# Binder edits against a SnoaL-like domain-containing protein

The target was a SnoaL-like domain-containing protein from Ignavibacteria.

Target sequence: MKNLIISFSVLCLFLSYSANTFAGDKEDVLALVSKNIDSFNKQDYKTYISNFVDDNTEFPYVVSPLRHDATMWKNFIEGTASLAYVNYHQQDEQVQLYNGNTAVVTAYFKFTWMEKGGMMNYQTGRASMVLVKQSGKWMVAHMHFSKMFD

Starting minibinder: KLNFDSKEEALAFLFDAAIDYLSPGGSGSMPVDEFKKLAKKDPEKRLKVIKESLREDYGNVDDDVDELFDEVL

The predicted pose of the binder on its target:
């Protein structure tokens, strides 16, 4: 009876811990993705930049070179800060978790923006994000945006 | 509830809501004056589209949309 009780209790704790860890990680990844989108849409670039690891990269939603250095970050921020309106939205998010510290998020997106001077623009496409967990926090390592069609 | 710093920002918001409802693929661009012309041509249909799009994110803002449309048209 004692050995059976110990074995059953340990198994229950293990299963509960494992299930809770995976559910928590998916929710935490999506919360970081949501924070990243919200900070971008509010043009809160201090918060937006803070969501990324130092050596992050991006293929942007336009046909542009890989963003991978401080100069390209500066140009991106200055370009988007000059817009009269920005709004990024994504849907049908899928999350893949690996090793408890790596995530891939895929989605379909729409980005709407307006240039000062009254040109309104939109683009739809596909988004892929790679996130890593550093010091207990999920952070963006890479983003890739591609057109859906013309 | 729906507050904007400029008429241009408000118009872009209405355009964004219309694009969400219509869900066009690909990409596009439109001058503000062209969007105004389309909205004036069939205002009842255009406002319905915008209101439907916004209810999912903001709840019932139909009166705010009507007021905004009158302000920026």
């Amino acid at each position: 009876m004692k050995n059976l009780i110990i074995s059953f209790s340990v198994l229950c704790l293990f299963l509960s811990y494992s299930a809770n860890t995976f559910a928590g990680d998916k929710e935490d990844v999506l919360a970081l993705v949501s924070k990243n989108i919200d900070s971008f849409n509010k043009q809160d670039y201090k918060t937006y930049i803070s969501n990324f690891v130092d050596d992050n990269t991006e293929f942007p939603y336009v046909v542009s070179p890989l963003r991978h250095d401080a100069t390209m970050w500066k140009n991106f921020i200055e370009g988007t800060a000059s817009l009269a309106y920005v709004n990024y939205h994504q849907q049908d998010e899928q999350v893949q978790l690996y090793n408890g510290n790596t995530a891939v998020v895929t989605a379909y997106f729409k980005f709407t923006w307006m240039e000062k001077g009254g040109m309104m623009n939109y683009q739809t496409g596909r988004a892929s994000m790679v996130l890593v967990k550093q010091s207990g926090k999920w952070m963006v390592a890479h983003m890739h945006f591609s057109k859906m069609f013309d | 509830k729906l507050n904007f710093d400029s008429k241009e920002e408000a118009l872009a918001f209405l355009f964004d809501a219309a694009i969400d409802y219509l869900s066009p693929g690909g990409s596009g661009s439109m001058p503000v004056d062209e969007f105004k012309k389309l909205a004036k041509k069939d205002p009842e249909k255009r406002l319905k589209v915008i209101k439907e799009s916004l209810r999912e994110d903001y709840g019932n803002v139909d009166d705010d949309v009507d007021e905004l449309f009158d302000e920026v048209l």

Nothing was measured in a lab: every structure and outcome here is a computational prediction.

## Step 1: D16T

Binder D16, in the first helix, hydrogen-bonded to target Y85, N87 and T112 and formed a salt bridge with K110. With threonine, predicted binding was weaker than at the start. The variant could not be placed reliably on the target, probably because threonine cannot reproduce the carboxylate's polar network.

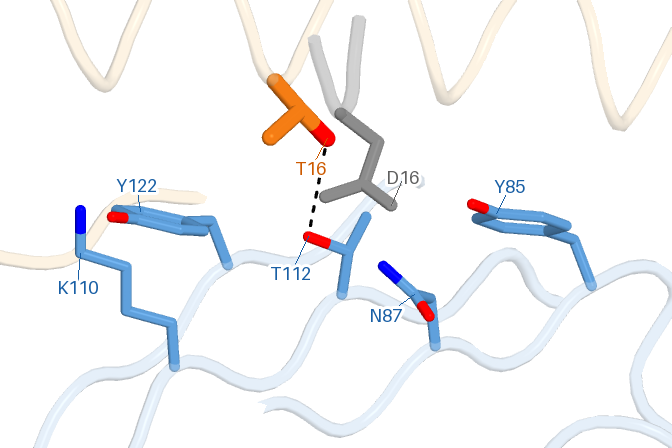
D16T near target Y85, N87, K110, T112 and Y122, with the old side chain gray, the new one orange and target residues blue. These views use one predicted model apiece and draw its polar contacts as dashes; the description keeps to bonds found in a majority of the models.

## Step 2: I19A

Binder I19, a turn along the helix, rested against target Y122. The edit was predicted to be harmless but was not kept. Alanine still reached the tyrosine, suggesting that a methyl group was enough.

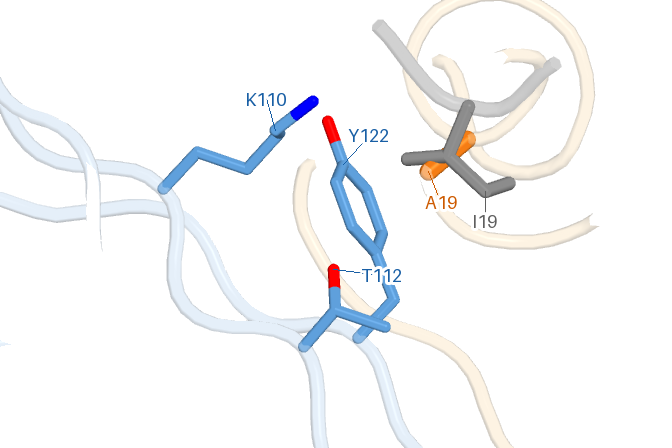
I19A beside target K110, T112 and Y122.

## Step 3: A39L

Binder A39, in the second helix, had no lasting contact with the target. The modelled interface improved greatly, making this the running best. Leucine also stayed clear of the target, but binder S23 and G25 gained hydrogen bonds to target Y122 and T124. Better packing within the binder may have steadied their loop.

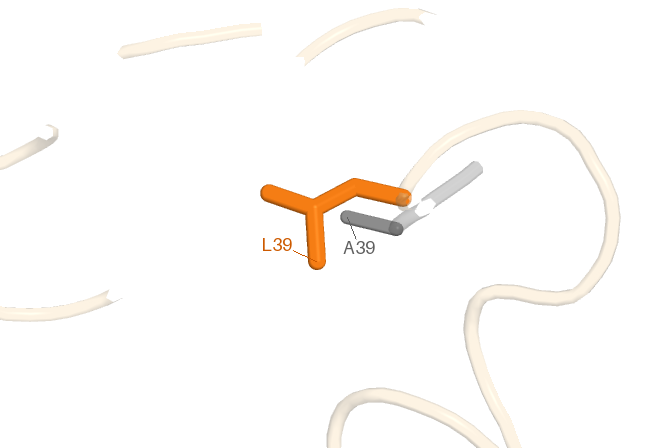
A39L, with no target residue close enough to draw.

## Step 4: S29L

S29, on the binder's strand, lay against target M119 and N121. The variant scored far below the running best. Leucine had the same neighbours, so contacts alone did not explain this; a small polar group may better suit a place beside asparagine.

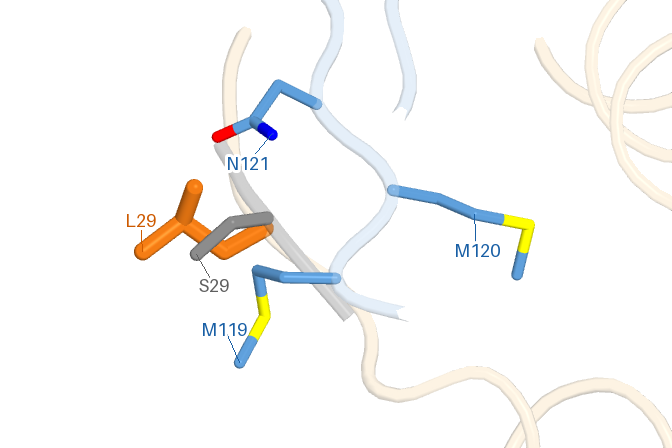
S29L beside target M119, M120 and N121.

## Step 5: S23N+M30R

Binder loop residue S23 hydrogen-bonded to target Y122, while binder M30 paired its backbone with target M120. Predicted binding was much weaker. No dependable binding position emerged. Arginine may have disturbed packing around the strand, but the two edits could not be separated.

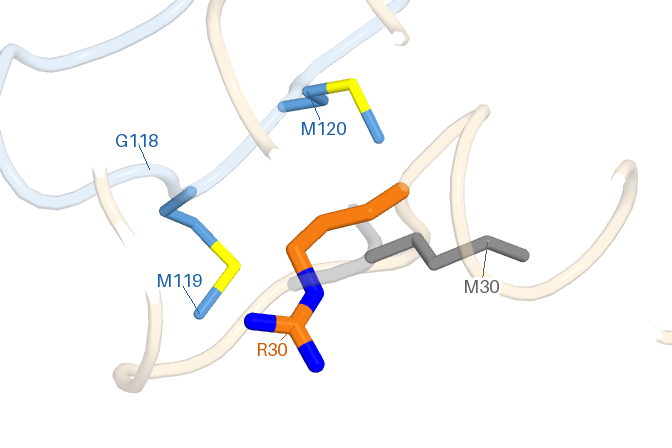
M30R, overlaid on the earlier design's pose, near target G118, M119 and M120.

## Step 6: A12K+S23A

Binder A12 nestled against target Y85 and M114, and binder S23 hydrogen-bonded to target Y122. The modelled interface deteriorated sharply. K12 touched Y85 and N87 instead, A23 could not keep the hydrogen bond, and binder D16 lost its Y85 contacts and K110 salt bridge. Lysine plausibly crowded a tight site, though either edit could have contributed.

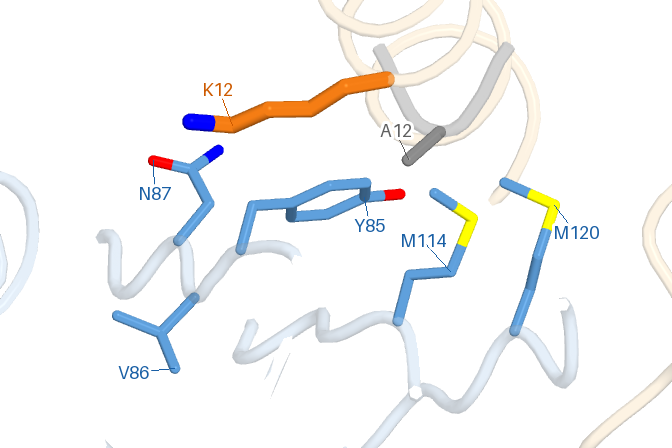
A12K among target Y85, V86, N87, M114 and M120.

## Step 7: I19Q

Binder I19 still leaned on target Y122. The glutamine variant was expected to be a weaker binder. Q19 reached both Y122 and target K110, while binder D20 stopped packing against K110. A longer, flexible side chain may have intruded where isoleucine and alanine fitted.

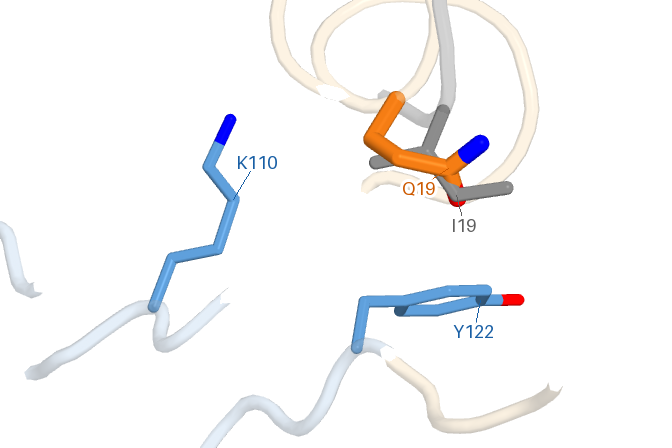
I19Q beside target K110 and Y122.

## Step 8: G28F

Binder G28 paired its backbone with target Y122. The edit was predicted to be harmful. Phenylalanine kept the pairing and added contact with the tyrosine, but binder D16 and D20 lost interactions with target K110, including D16's salt bridge. The ring may have displaced the helix.

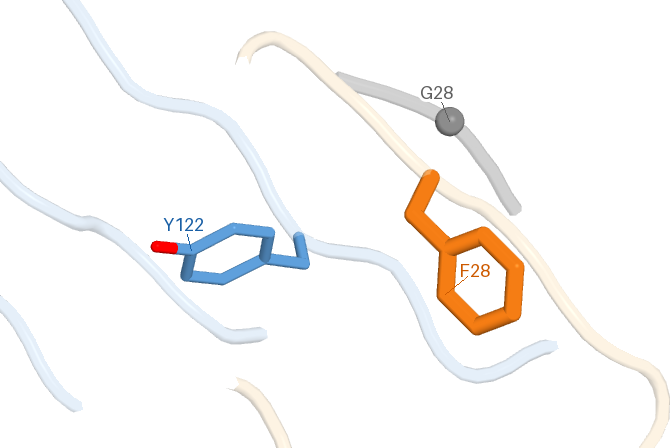
G28F beside target Y122.

## Step 9: E9D

Binder E9, early in the first helix, only grazed target A84, Y85 and M114. Predicted binding became much weaker. Aspartate grazed the same residues, and binder D20 lost its salt bridge to target K110. Aspartate's charge, held near the backbone, may suit this helix and its nonpolar surroundings poorly.

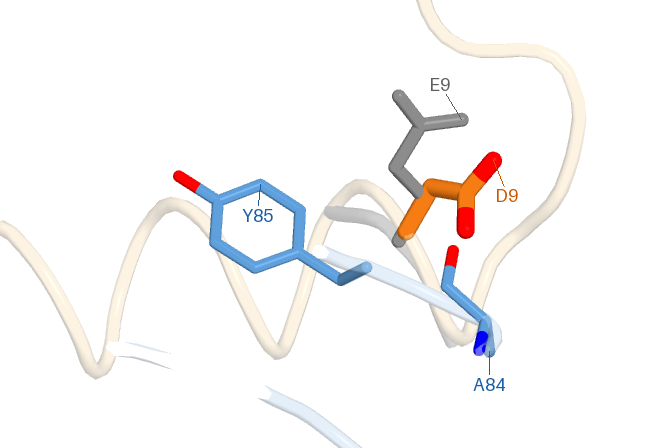
E9D near target A84 and Y85.

## Step 10: L11G

Binder L11 made only slight contact with target M120. This variant scored far below the running best. Glycine had no stable target contact, and binder F35 lost M120, although A12 gained it. Removing leucine probably loosened the helix and the binder's core.

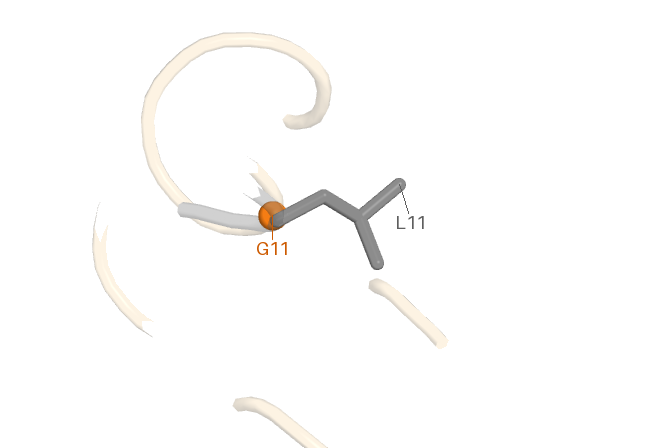
L11G, with no target residue within drawing range.

## Step 11: E9V

Binder E9 again offered only glancing contact with target A84, Y85 and M114. Predicted binding was stronger, and the variant became the running best. Valine settled against A84, and binder V32 gained contact with M114. This patch appeared to prefer a compact hydrophobic group to either acid.

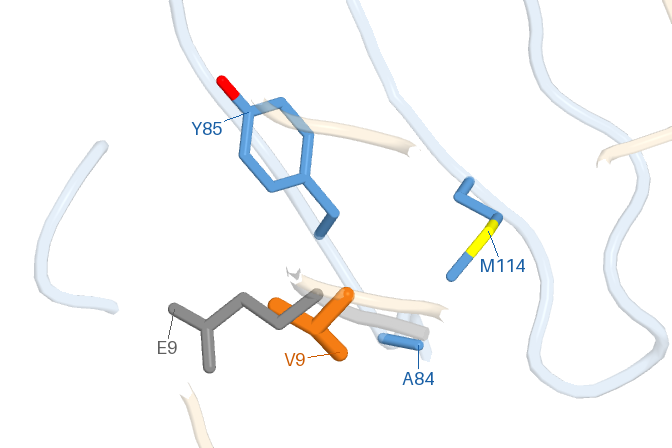
E9V beside target A84, Y85 and M114.

## Step 12: E8M+D16S

Binder E8 brushed target M114 and K116, while D16 bonded to target Y85, N87, K110 and T112. The pair was predicted to be very harmful. M8 lay against M114, but S16 touched T112 and Y122 without any of aspartate's bonds, and binder F15 lost both those residues. Losing the carboxylate was the likelier cause, given D16T, though neither edit was tested alone.

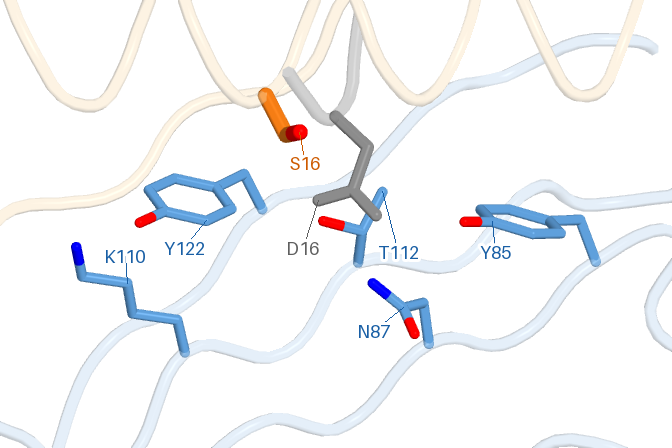
D16S near target Y85, N87, K110, T112 and Y122.

## Step 13: I19A+S23F

Binder I19 now touched target K110 and Y122, and binder S23 hydrogen-bonded to Y122. The modelled interface improved, and both edits entered the running best. A19 and F23 each contacted Y122. Binder D20 and S29 gained hydrogen bonds to target Y122 and N121, while D16 lost its bonds to K110 and G25 its bond to T124. I19A had been neutral earlier, hinting at a benefit from aromatic packing, but S23F was never isolated.

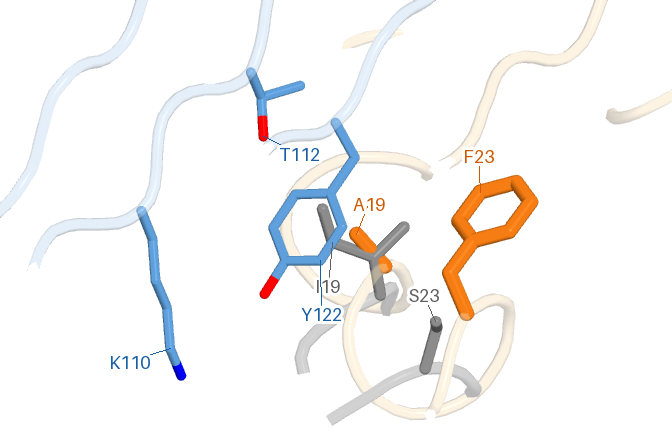
I19A+S23F around target K110, T112 and Y122.

## Step 14: D20G

Binder D20 formed a salt bridge with target K110 and a hydrogen bond with Y122. Predicted binding was essentially unchanged, and the edit was dropped. Glycine hardly reached Y122, but binder D16 recovered its salt bridge to K110, which may have compensated.

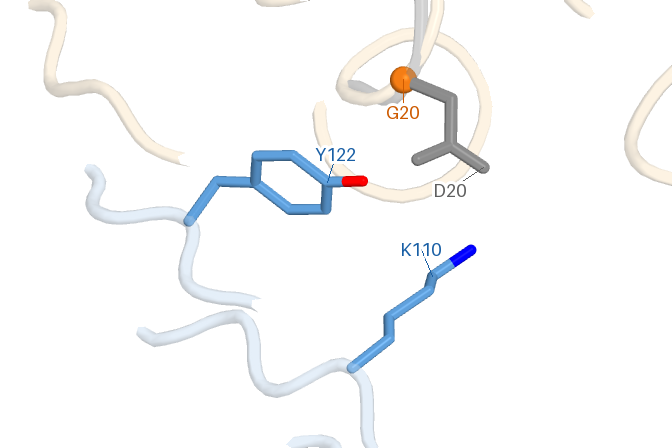
D20G near target K110 and Y122.

## Step 15: A19M

Binder A19 sat against target Y122. With methionine, the design was expected to be a weaker binder. M19 kept that contact, while binder S29 lost its hydrogen bond to target N121. As with glutamine, a long, flexible side chain seemed to fit poorly.

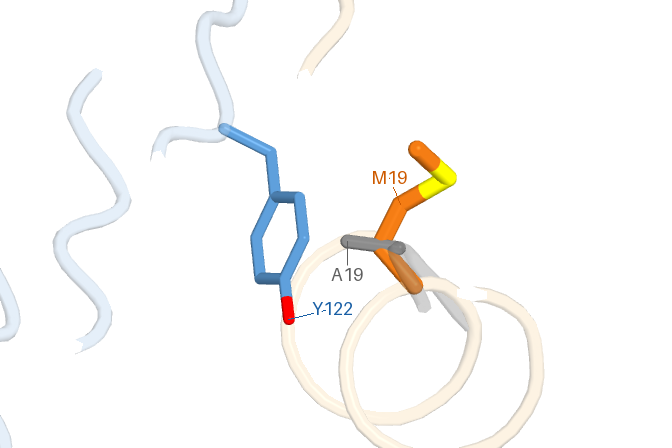
A19M beside target Y122.

## Step 16: E8Q+S27A

Binder E8 skimmed target M114, and S27, on the binder's strand, lay against target Q123. The pair scored about level with the running best and was not kept. Q8 remained peripheral and A27 retained Q123, while binder S29's hydrogen bond to N121 became simple contact. Neither glutamate's charge nor the S27 hydroxyl seemed essential.

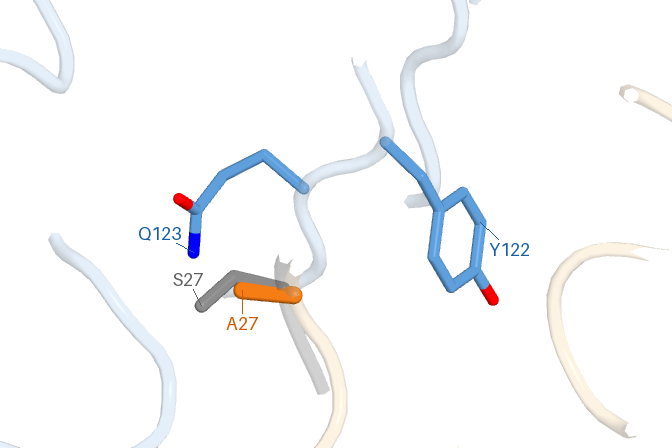
S27A beside target Y122 and Q123.

## Step 17: F13I

Binder F13, in the first helix, had marginal contact with target Y85. The modelled interface deteriorated greatly. Isoleucine engaged Y85 more fully, and binder F15 and S29 gained contacts, but V32 lost target M114. These shifts hardly explained the drop; the aromatic ring may support the binder's own fold.

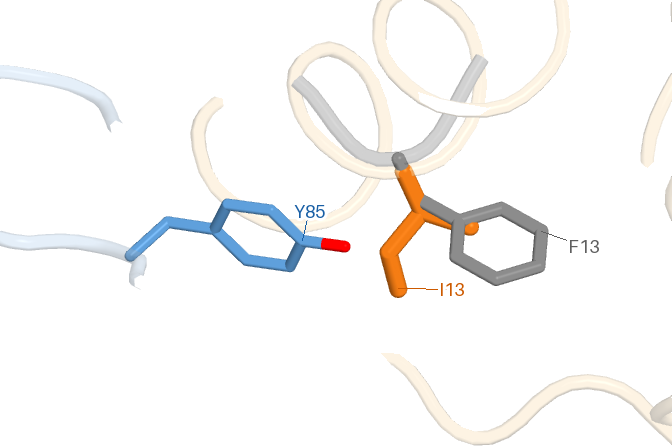
F13I beside target Y85.

## Step 18: E8D+F13I

Binder E8 and F13 lightly touched target M114 and Y85, respectively. Predicted binding was far weaker. D8 and I13 both made firmer contact with those partners. F13I alone had produced a large drop, so it could account for this one, leaving the effect of E8D unclear.

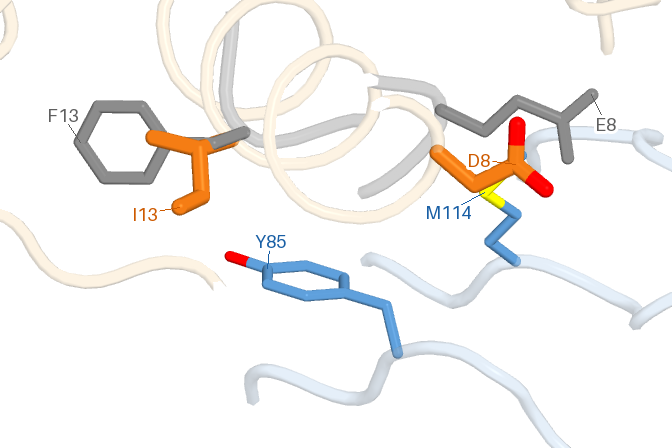
E8D+F13I near target Y85 and M114.

## Step 19: P31S

P31, at the end of the binder's strand, rested on target M119. The edit was predicted to be harmless and was not adopted. Serine only brushed target G118, M119 and M120, and binder V32 lost M114, suggesting that neither lost contact was critical.

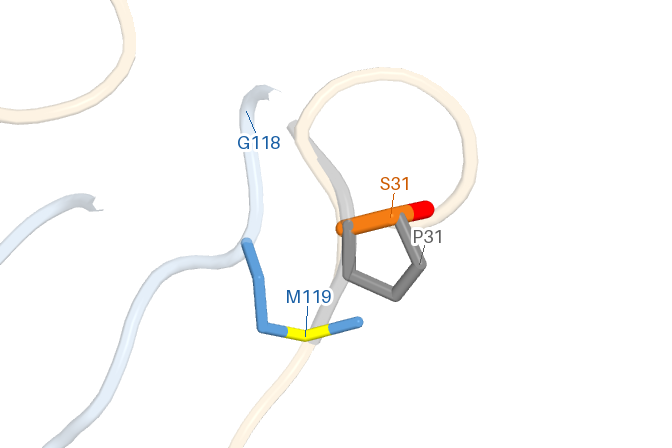
P31S near target G118 and M119.

## The resulting design

The overall best came from step 13 and carried E9V, I19A, S23F and A39L. It was expected to be a much stronger binder than the start, with a confidently modelled interface.

Final sequence: KLNFDSKEVALAFLFDAAADYLFPGGSGSMPVDEFKKLLKKDPEKRLKVIKESLREDYGNVDDDVDELFDEVL

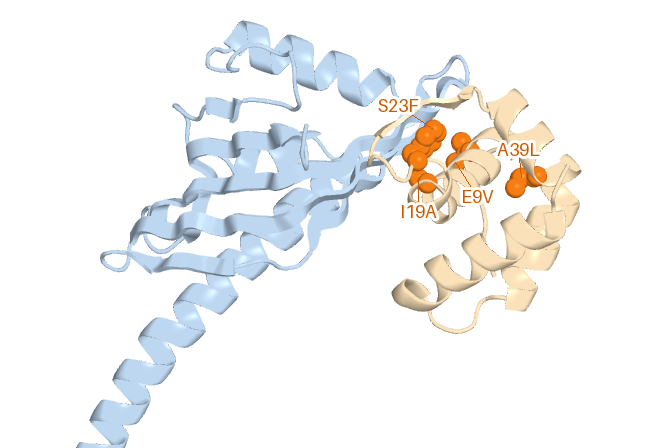
The final complex, with the target pale blue, the binder pale orange and side chains that differ from the start as orange spheres.

## What this target wants

The predictions favored a binder that pairs a strand with the target's sheet and lays a helix across its face. Binder G26, G28, M30 and V32 made backbone hydrogen bonds to target T124, Y122, M120 and G118. Along this strand, the predictions preferred glycine at 28 and serine at 29 to the bulky hydrophobic residues tried, while 27 and 31 tolerated small replacements.

On the helix, they favored aspartate at binder position 16, bonded to target Y85, N87 and T112. An acid within reach of target K110 also appeared useful, and either D16 or D20 could supply it.

Nonpolar contacts surrounded this polar centre. Binder A12 fitted against target Y85 and M114, F15 covered T112, M120 and Y122, and V32 and F35 met M120. The predictions favored valine over an acid at binder 9, and alanine or isoleucine over long, flexible side chains at 19. Phenylalanine at 23, beside target Y122, was favored in combination with A19.

Binder L11, F13 and L39 hardly met the target, if at all, yet each had a large predicted effect, probably through the binder's fold, so the predictions favored keeping them. They argued against replacing D16 with a small neutral residue and, less certainly, against long charged side chains at 12 or 30. Extra contact was no guide by itself, since G28F and F13I both added some and weakened predicted binding.